The target is an NAD-dependent epimerase/dehydratase family protein from Sphingobacteriaceae.

Target sequence: MRVLVTGSSGRLGAVTVQHLRTHGHDVTGIDLIPAETTDALIDILNKDAVLAVTQNIDAIIHTAAIHGKHYELNYPREAFIDVNIYGTLNLLNACVTNGISKLLYTSTTSIYGDV

Starting antibody Fv, numbered sequentially along each chain: VH: EVQLQESGPSLVKPSQTLSLTCSVTGDSISRGTWSWIRKFPGNKLEYMGYIFGDGLTEYHPSLKSRISITRDTSKNQYYLQLNSVTTEDTATYYCASDNLDVWGAGTTVTVSS VL: DIVLTQSPATLSVTPGDSVSLSCRASQSVRQVLHWYQQKSHESPRLLIKYNSVRESGIPSRFSGSGSGTDFTLSINSVETEDFGMYFCQQALKFPTTFGGGTKLEIK

The two are predicted to dock like this:
Amino acid sequence: MRVLVTGSSGRLGAVTVQHLRTHGHDVTGIDLIPAETTDALIDILNKDAVLAVTQNIDAIIHTAAIHGKHYELNYPREAFIDVNIYGTLNLLNACVTNGISKLLYTSTTSIYGDV
Amino acid sequence: EVQLQESGPSLVKPSQTLSLTCSVTGDSISRGTWSWIRKFPGNKLEYMGYIFGDGLTEYHPSLKSRISITRDTSKNQYYLQLNSVTTEDTATYYCASDNLDVWGAGTTVTVSS
Amino acid sequence: DIVLTQSPATLSVTPGDSVSLSCRASQSVRQVLHWYQQKSHESPRLLIKYNSVRESGIPSRFSGSGSGTDFTLSINSVETEDFGMYFCQQALKFPTTFGGGTKLEIK
């Protein structure tokens, strides 16, 4: 199965990519931050990039949220809203445009920053 | 408007270290991906590697043992070091912004005794 | 590494001709393929990103088509300023790689 994993450099995304590859799936990992489990540095807010990378994909596992690495880079608070709302919308629109029938949204509510 | 400019020596002797500087204006190098690319005689392009906003790097596997990309965010500059050069490293070296949409003018480096 | 093979190596044309430049990948790059122009003594210039999206300021006579492993850059009615080198680039899988280029020259 050809699977796209968003947030592939985060803790959940990386484990997901590793697990799917161990089971023989053809996995493409995408994230803004480099990692061994990330094949391409793609911003899911970029509609054209999302459409391009999701061609011929059977399923999307969406784990893309701003994760701990983004906090280390001091991403603004608005970036969390943009990624969680508009990034997800771009993935859904890509599912329609590219004929992808399976999208799994794995919401991590891990908020381990000090408030 | 983002601008990049390469600087450094035009001649380097074999076995020495090639050191280049990319000066960036119009954007901060503290975010995004900042790349080095070279063009060999004969028009062959090779992506050498990048430095990312937190200082993480990725290098072309063929260069990994002798390349280093570093940065100084206070000067808004990033750097290429290529160790143990040979005549086969003679090329035009470019720095480029995220997604390779803005390139520097390029600097030609000859490796010769 | 994903190998990109461009053909032909050289294409000689008269201004006003329409041309097609080929880029073939050793494995699927989906639509994550970009096209660059490089004129003599200039740096590369991004023309088309993600196969079909023209960069700002690029004339509509340039267009990209294809997907997966087979891509084409089309130039309708070549103008004198279009002569130079053309490169394709895949950005789906690190390391990003470039094709060997096609030289577009005046006949």

Every structure and effect described here is predicted, and none rests on a binding measurement.

Carrying heavy-chain F52L + G53V + L56D and light-chain F94L, the first mutant is probably a weaker binder than the incumbent, the starting design. Heavy-chain F52 lies against target L32, I33, P34 and L73, whereas leucine keeps only P34, and aspartate at 56 gives up its own P34 contact. The lost nonpolar packing plausibly outweighs a new backbone hydrogen bond between light-chain L94 and target D39.

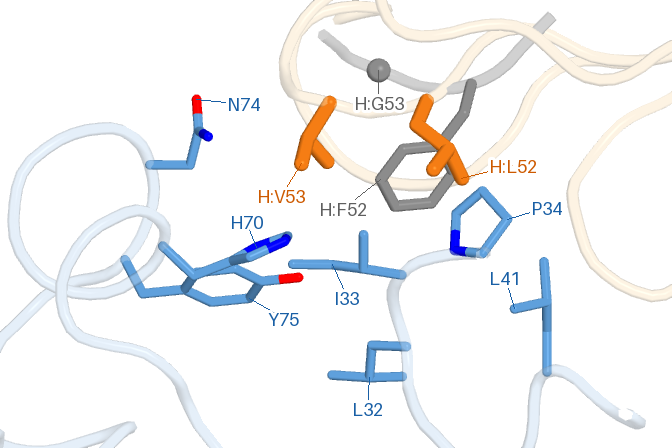
Heavy-chain F52L + G53V near target L32, I33 and P34, with old side chains gray, new ones orange and target residues blue. The close-ups each come from a single predicted structure, whose polar contacts are dashed; some don't hold up in repeat predictions, and the text doesn't count them.

There is reason to expect that light-chain R30N + F94Q makes binding stronger. In CDR-L1, N30 keeps arginine's hydrogen bonds to the backbone of target V53 and Q55 but releases T28. Light-chain K93 now bonds to T28 and the target's V27 backbone and forms a salt bridge with D26, while Q94 settles against D39. This better-anchored CDR-L3 may explain the gain, and both replacements enter the incumbent.

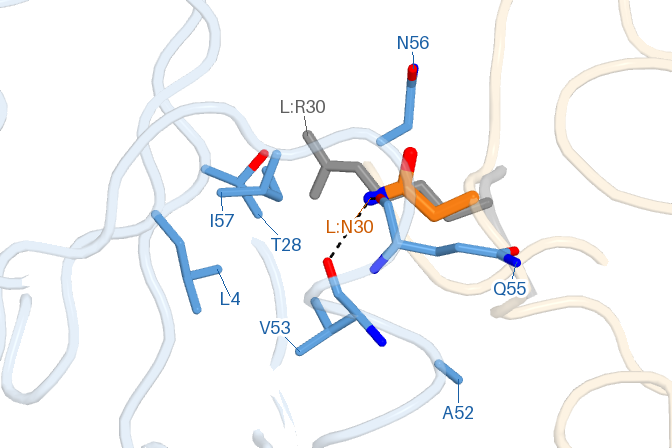
Light-chain R30N beside target T28, V53 and Q55.

Carrying light-chain Y50F + Q94E, the binder forms a predicted interaction far weaker than the incumbent's. F50 covers target D48, A49 and A52 just as tyrosine does. E94, however, draws back from target D39, and light-chain K93 loses its bond to T28. Repulsion between the carboxylates is a likely cause, though the missing tyrosine hydroxyl may also matter.

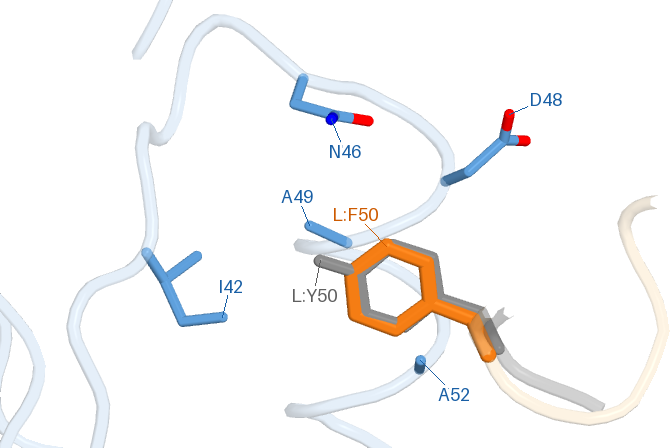
Light-chain Y50F beside target D48, A49 and A52.

With heavy-chain E58R + light-chain K93R, the binder is predicted to grip the target better. E58 has no lasting contact, but R58 donates hydrogen bonds to the backbone of target A35 and T38. R93 keeps lysine's partners and adds a salt bridge to target D39, despite lying near the like-charged R21. Arginine's reach and multiple donors seem to suit this acidic surface, and both replacements are kept.

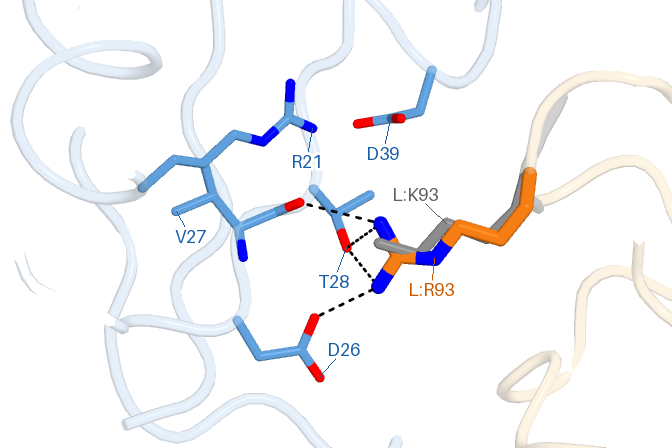
Light-chain K93R among target R21, D26, T28 and D39.

Carrying heavy-chain R58H and light-chain N30F + Q31W + R93N, the binder is probably far weaker than the incumbent. The mutant cannot be placed reliably on the target, so its contacts are unknown. Stripping the hydrogen-bonding side chains from heavy-chain 58 and light-chain 30, and the charge from 93, may remove too many anchors at once.

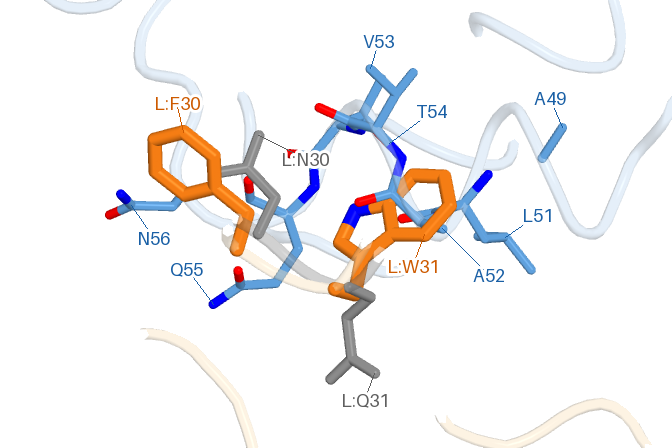
Light-chain N30F + Q31W laid onto the incumbent's pose, near target A52, V53 and Q55.

Heavy-chain Y50R + F52W with light-chain Q31R + Y50W can be expected to make binding weaker. Heavy-chain R50 leaves target P34, and W52 trades I33 for L73 and a bond to the L32 backbone. Light-chain R31 keeps glutamine's contacts, while W50 adds target I42. The contacts give no clear cause, although a charge beside the nonpolar target L41 could be costly.

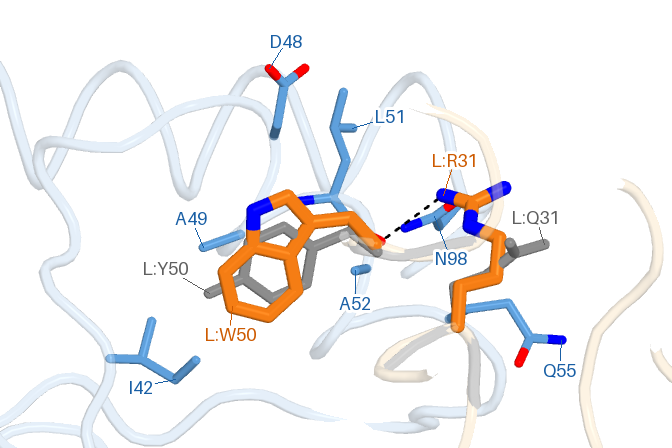
Light-chain Q31R + Y50W near target I42, D48, A52 and Q55.

Carrying light-chain Q31E + Y50L, the binder forms a weaker modelled interaction than the incumbent does. Both positions keep their target partners, A52 and Q55 for 31 and D48, A49 and A52 for 50, so the contacts leave the loss unexplained. Leucine may cover this helix less well than tyrosine, or glutamate may be unwelcome on an acidic target.

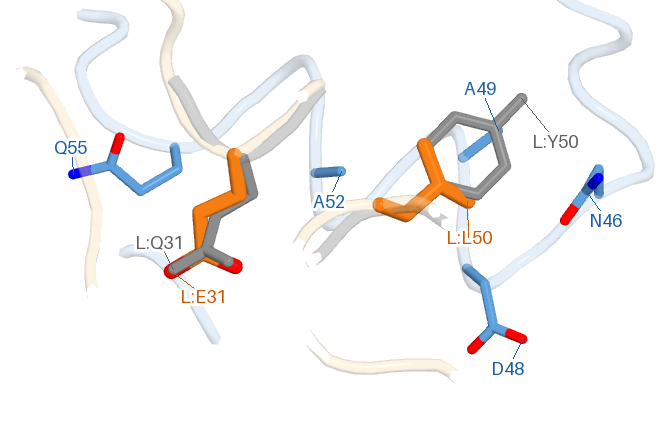
Light-chain Q31E + Y50L beside target D48, A49, A52 and Q55.

With heavy-chain T33Y + light-chain Q31G, the predicted grip is about the same, and the incumbent stays. Y33 rests on target L41, which threonine only grazes. G31 loses glutamine's packing but keeps the backbone hydrogen bond to target A52 and makes another to Q55, suggesting that this position works mainly through its backbone.

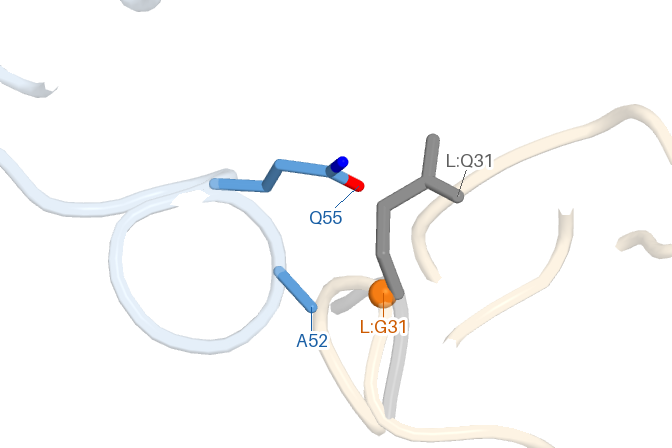
Light-chain Q31G beside target A52 and Q55.

Carrying heavy-chain F52D + light-chain R93N, the binder is probably much weaker than the incumbent. D52 loses target I33 and puts a charge against the nonpolar P34. N93, short and neutral, gives up the salt bridges to target D26 and D39 and the bonds to V27 and T28. Either change could account for the drop.

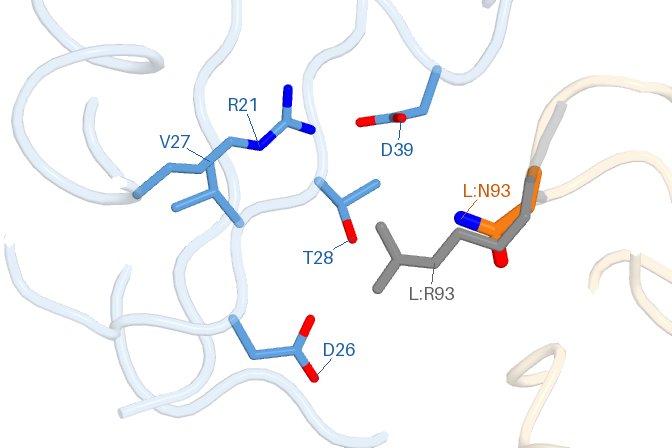
Light-chain R93N near target D26, V27, T28 and D39.

There is reason to expect that heavy-chain L56E + light-chain Q31R makes binding neither stronger nor weaker, so neither is kept. E56 exchanges packing on target P34 for a salt bridge with K69, while heavy-chain R58 loses its bond to T38, changes that may cancel. R31 simply reproduces glutamine's contacts.

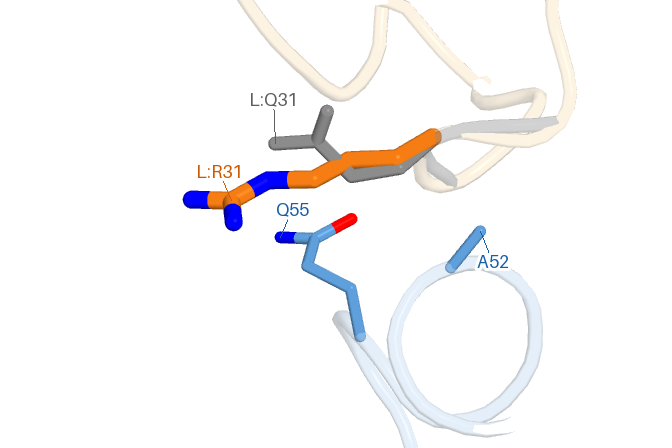
Light-chain Q31R beside target A52 and Q55.

Carrying heavy-chain Y50L + F52Y + L56Y and light-chain Q31G, the binder forms a stronger predicted interaction than the incumbent does. Y56 extends leucine's coverage from target P34 to A35 and hydrogen bonds to both the backbone and side chain of E36. Y52 retains target I33 and P34, L50 keeps P34 but drops L41, and G31 again bonds through its backbone. Light-chain R93 loses its bridge to target D39. Y56, combining a ring with a hydroxyl, is the likeliest contributor, but it is not isolated, and all four go forward.

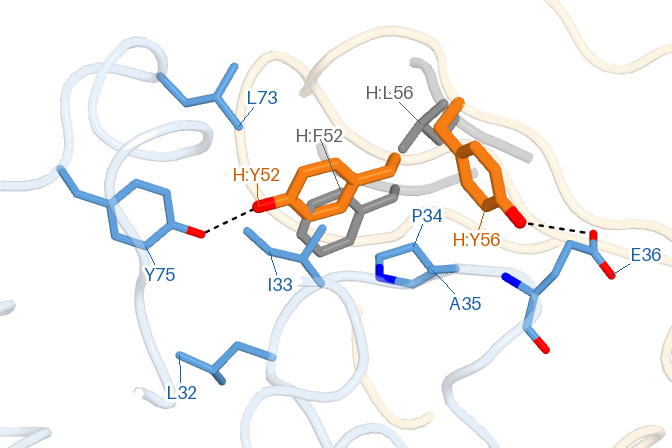
Heavy-chain F52Y + L56Y along target I33, P34, A35 and E36.

With heavy-chain Y56K + light-chain Y50M, the binder is predicted to grip far worse. K56 keeps none of tyrosine's hold on target P34, A35 and E36, and heavy-chain L50 also leaves P34. Light-chain M50 retains target I42, A49 and A52 but loses D48. Removing a ring from each side of the interface probably loosens the whole fit.

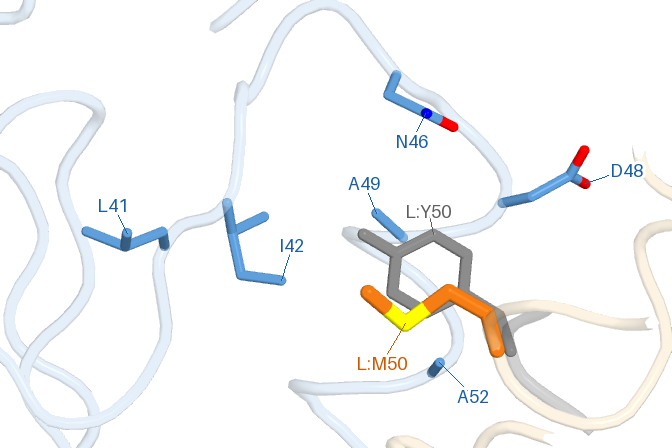
Light-chain Y50M near target I42, D48, A49 and A52.

Carrying heavy-chain D54Y + light-chain G31M, the binder is probably weaker than the incumbent. D54 only brushes target L73, and tyrosine finds no stable partner. M31 packs against target A52 and Q55 but forfeits the backbone bond to Q55, while light-chain S28 and N30 lose contacts with target N56 and V53, respectively. The added bulk may shift CDR-L1.

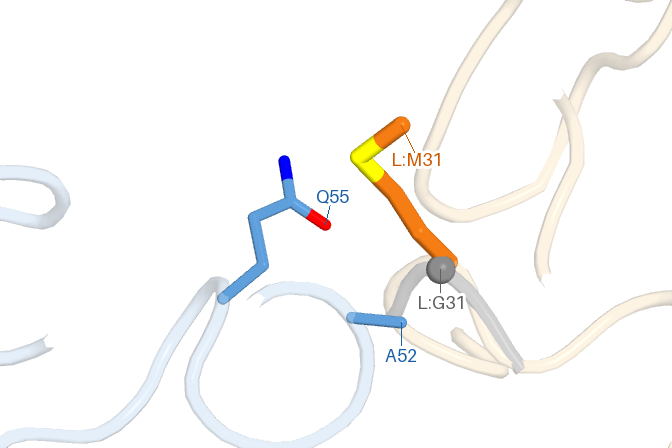
Light-chain G31M beside target A52 and Q55.

Heavy-chain Y52H + light-chain R93K is expected to leave binding essentially unchanged, and the incumbent stands. H52 keeps a ring on target P34 and swaps I33 for L73. K93 preserves arginine's links to target D26, V27 and T28, so either long cation appears to serve.

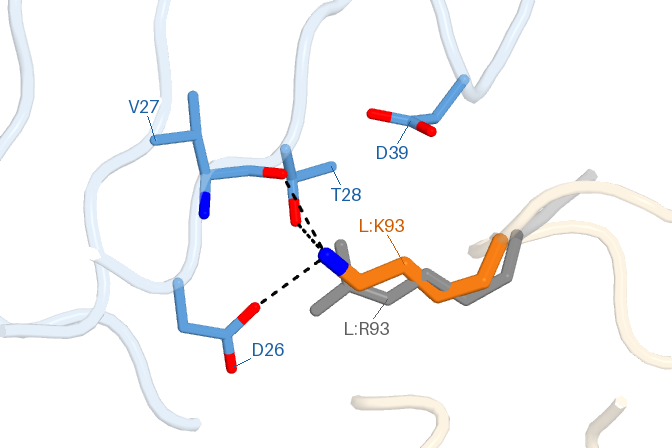
Light-chain R93K beside target D26, V27 and T28.

Carrying light-chain S28H + Q94N, the binder forms a predicted interaction that matches the incumbent's, and neither replacement is adopted. H28 packs against target N56 in place of serine's hydrogen bond. N94 keeps the bond to the target's T38 backbone but leaves D39. Light-chain G31 loses its backbone bonds and heavy-chain Y56 its bond to the target's E36 side chain, and the contacts do not explain why this costs so little.

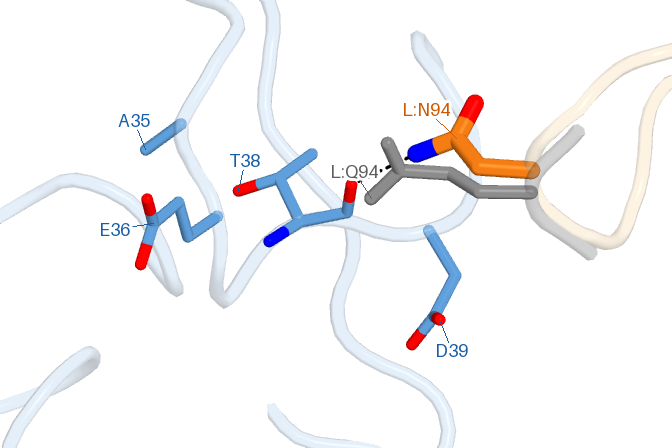
Light-chain Q94N near target T38 and D39.

The best design carries heavy-chain Y50L + F52Y + L56Y + E58R and light-chain R30N + Q31G + K93R + F94Q. It has a confidently modelled interface and is predicted to bind far better than the start.

Final sequence: VH: EVQLQESGPSLVKPSQTLSLTCSVTGDSISRGTWSWIRKFPGNKLEYMGLIYGDGYTRYHPSLKSRISITRDTSKNQYYLQLNSVTTEDTATYYCASDNLDVWGAGTTVTVSS VL: DIVLTQSPATLSVTPGDSVSLSCRASQSVNGVLHWYQQKSHESPRLLIKYNSVRESGIPSRFSGSGSGTDFTLSINSVETEDFGMYFCQQALRQPTTFGGGTKLEIK

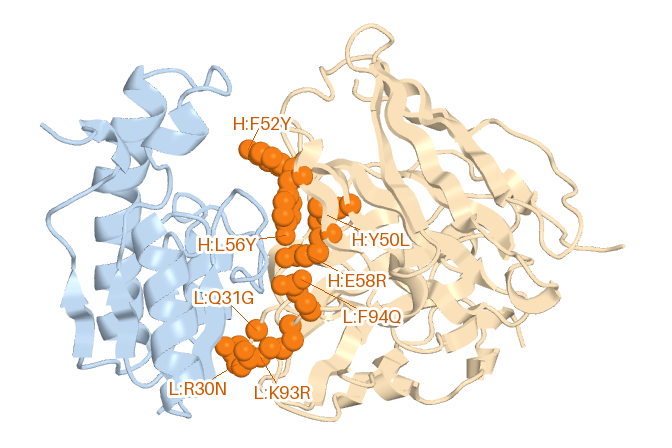
The final complex, with the target pale blue, the binder pale orange and side chains differing from the start as orange spheres.

Although every mutant combines replacements, the predictions favor a consistent arrangement. On the target loop from I33 to T38, they favor a ring at heavy-chain 52, tyrosine at 56 to span P34 to E36, and arginine at 58 to bond to the backbone. At target D26 to T28, they favor arginine or lysine at light-chain 93, with a neutral amide at 94 beside T38 and D39. Along the target's D48 to Q55 stretch, they favor tyrosine at light-chain 50, asparagine at 30 and backbone bonding at 31, where glycine suffices. They argue against an acid at light-chain 94, a short neutral residue at 93, bulky aromatics at 30 and 31 together, and trading the heavy-chain rings around target P34 for aspartate or lysine.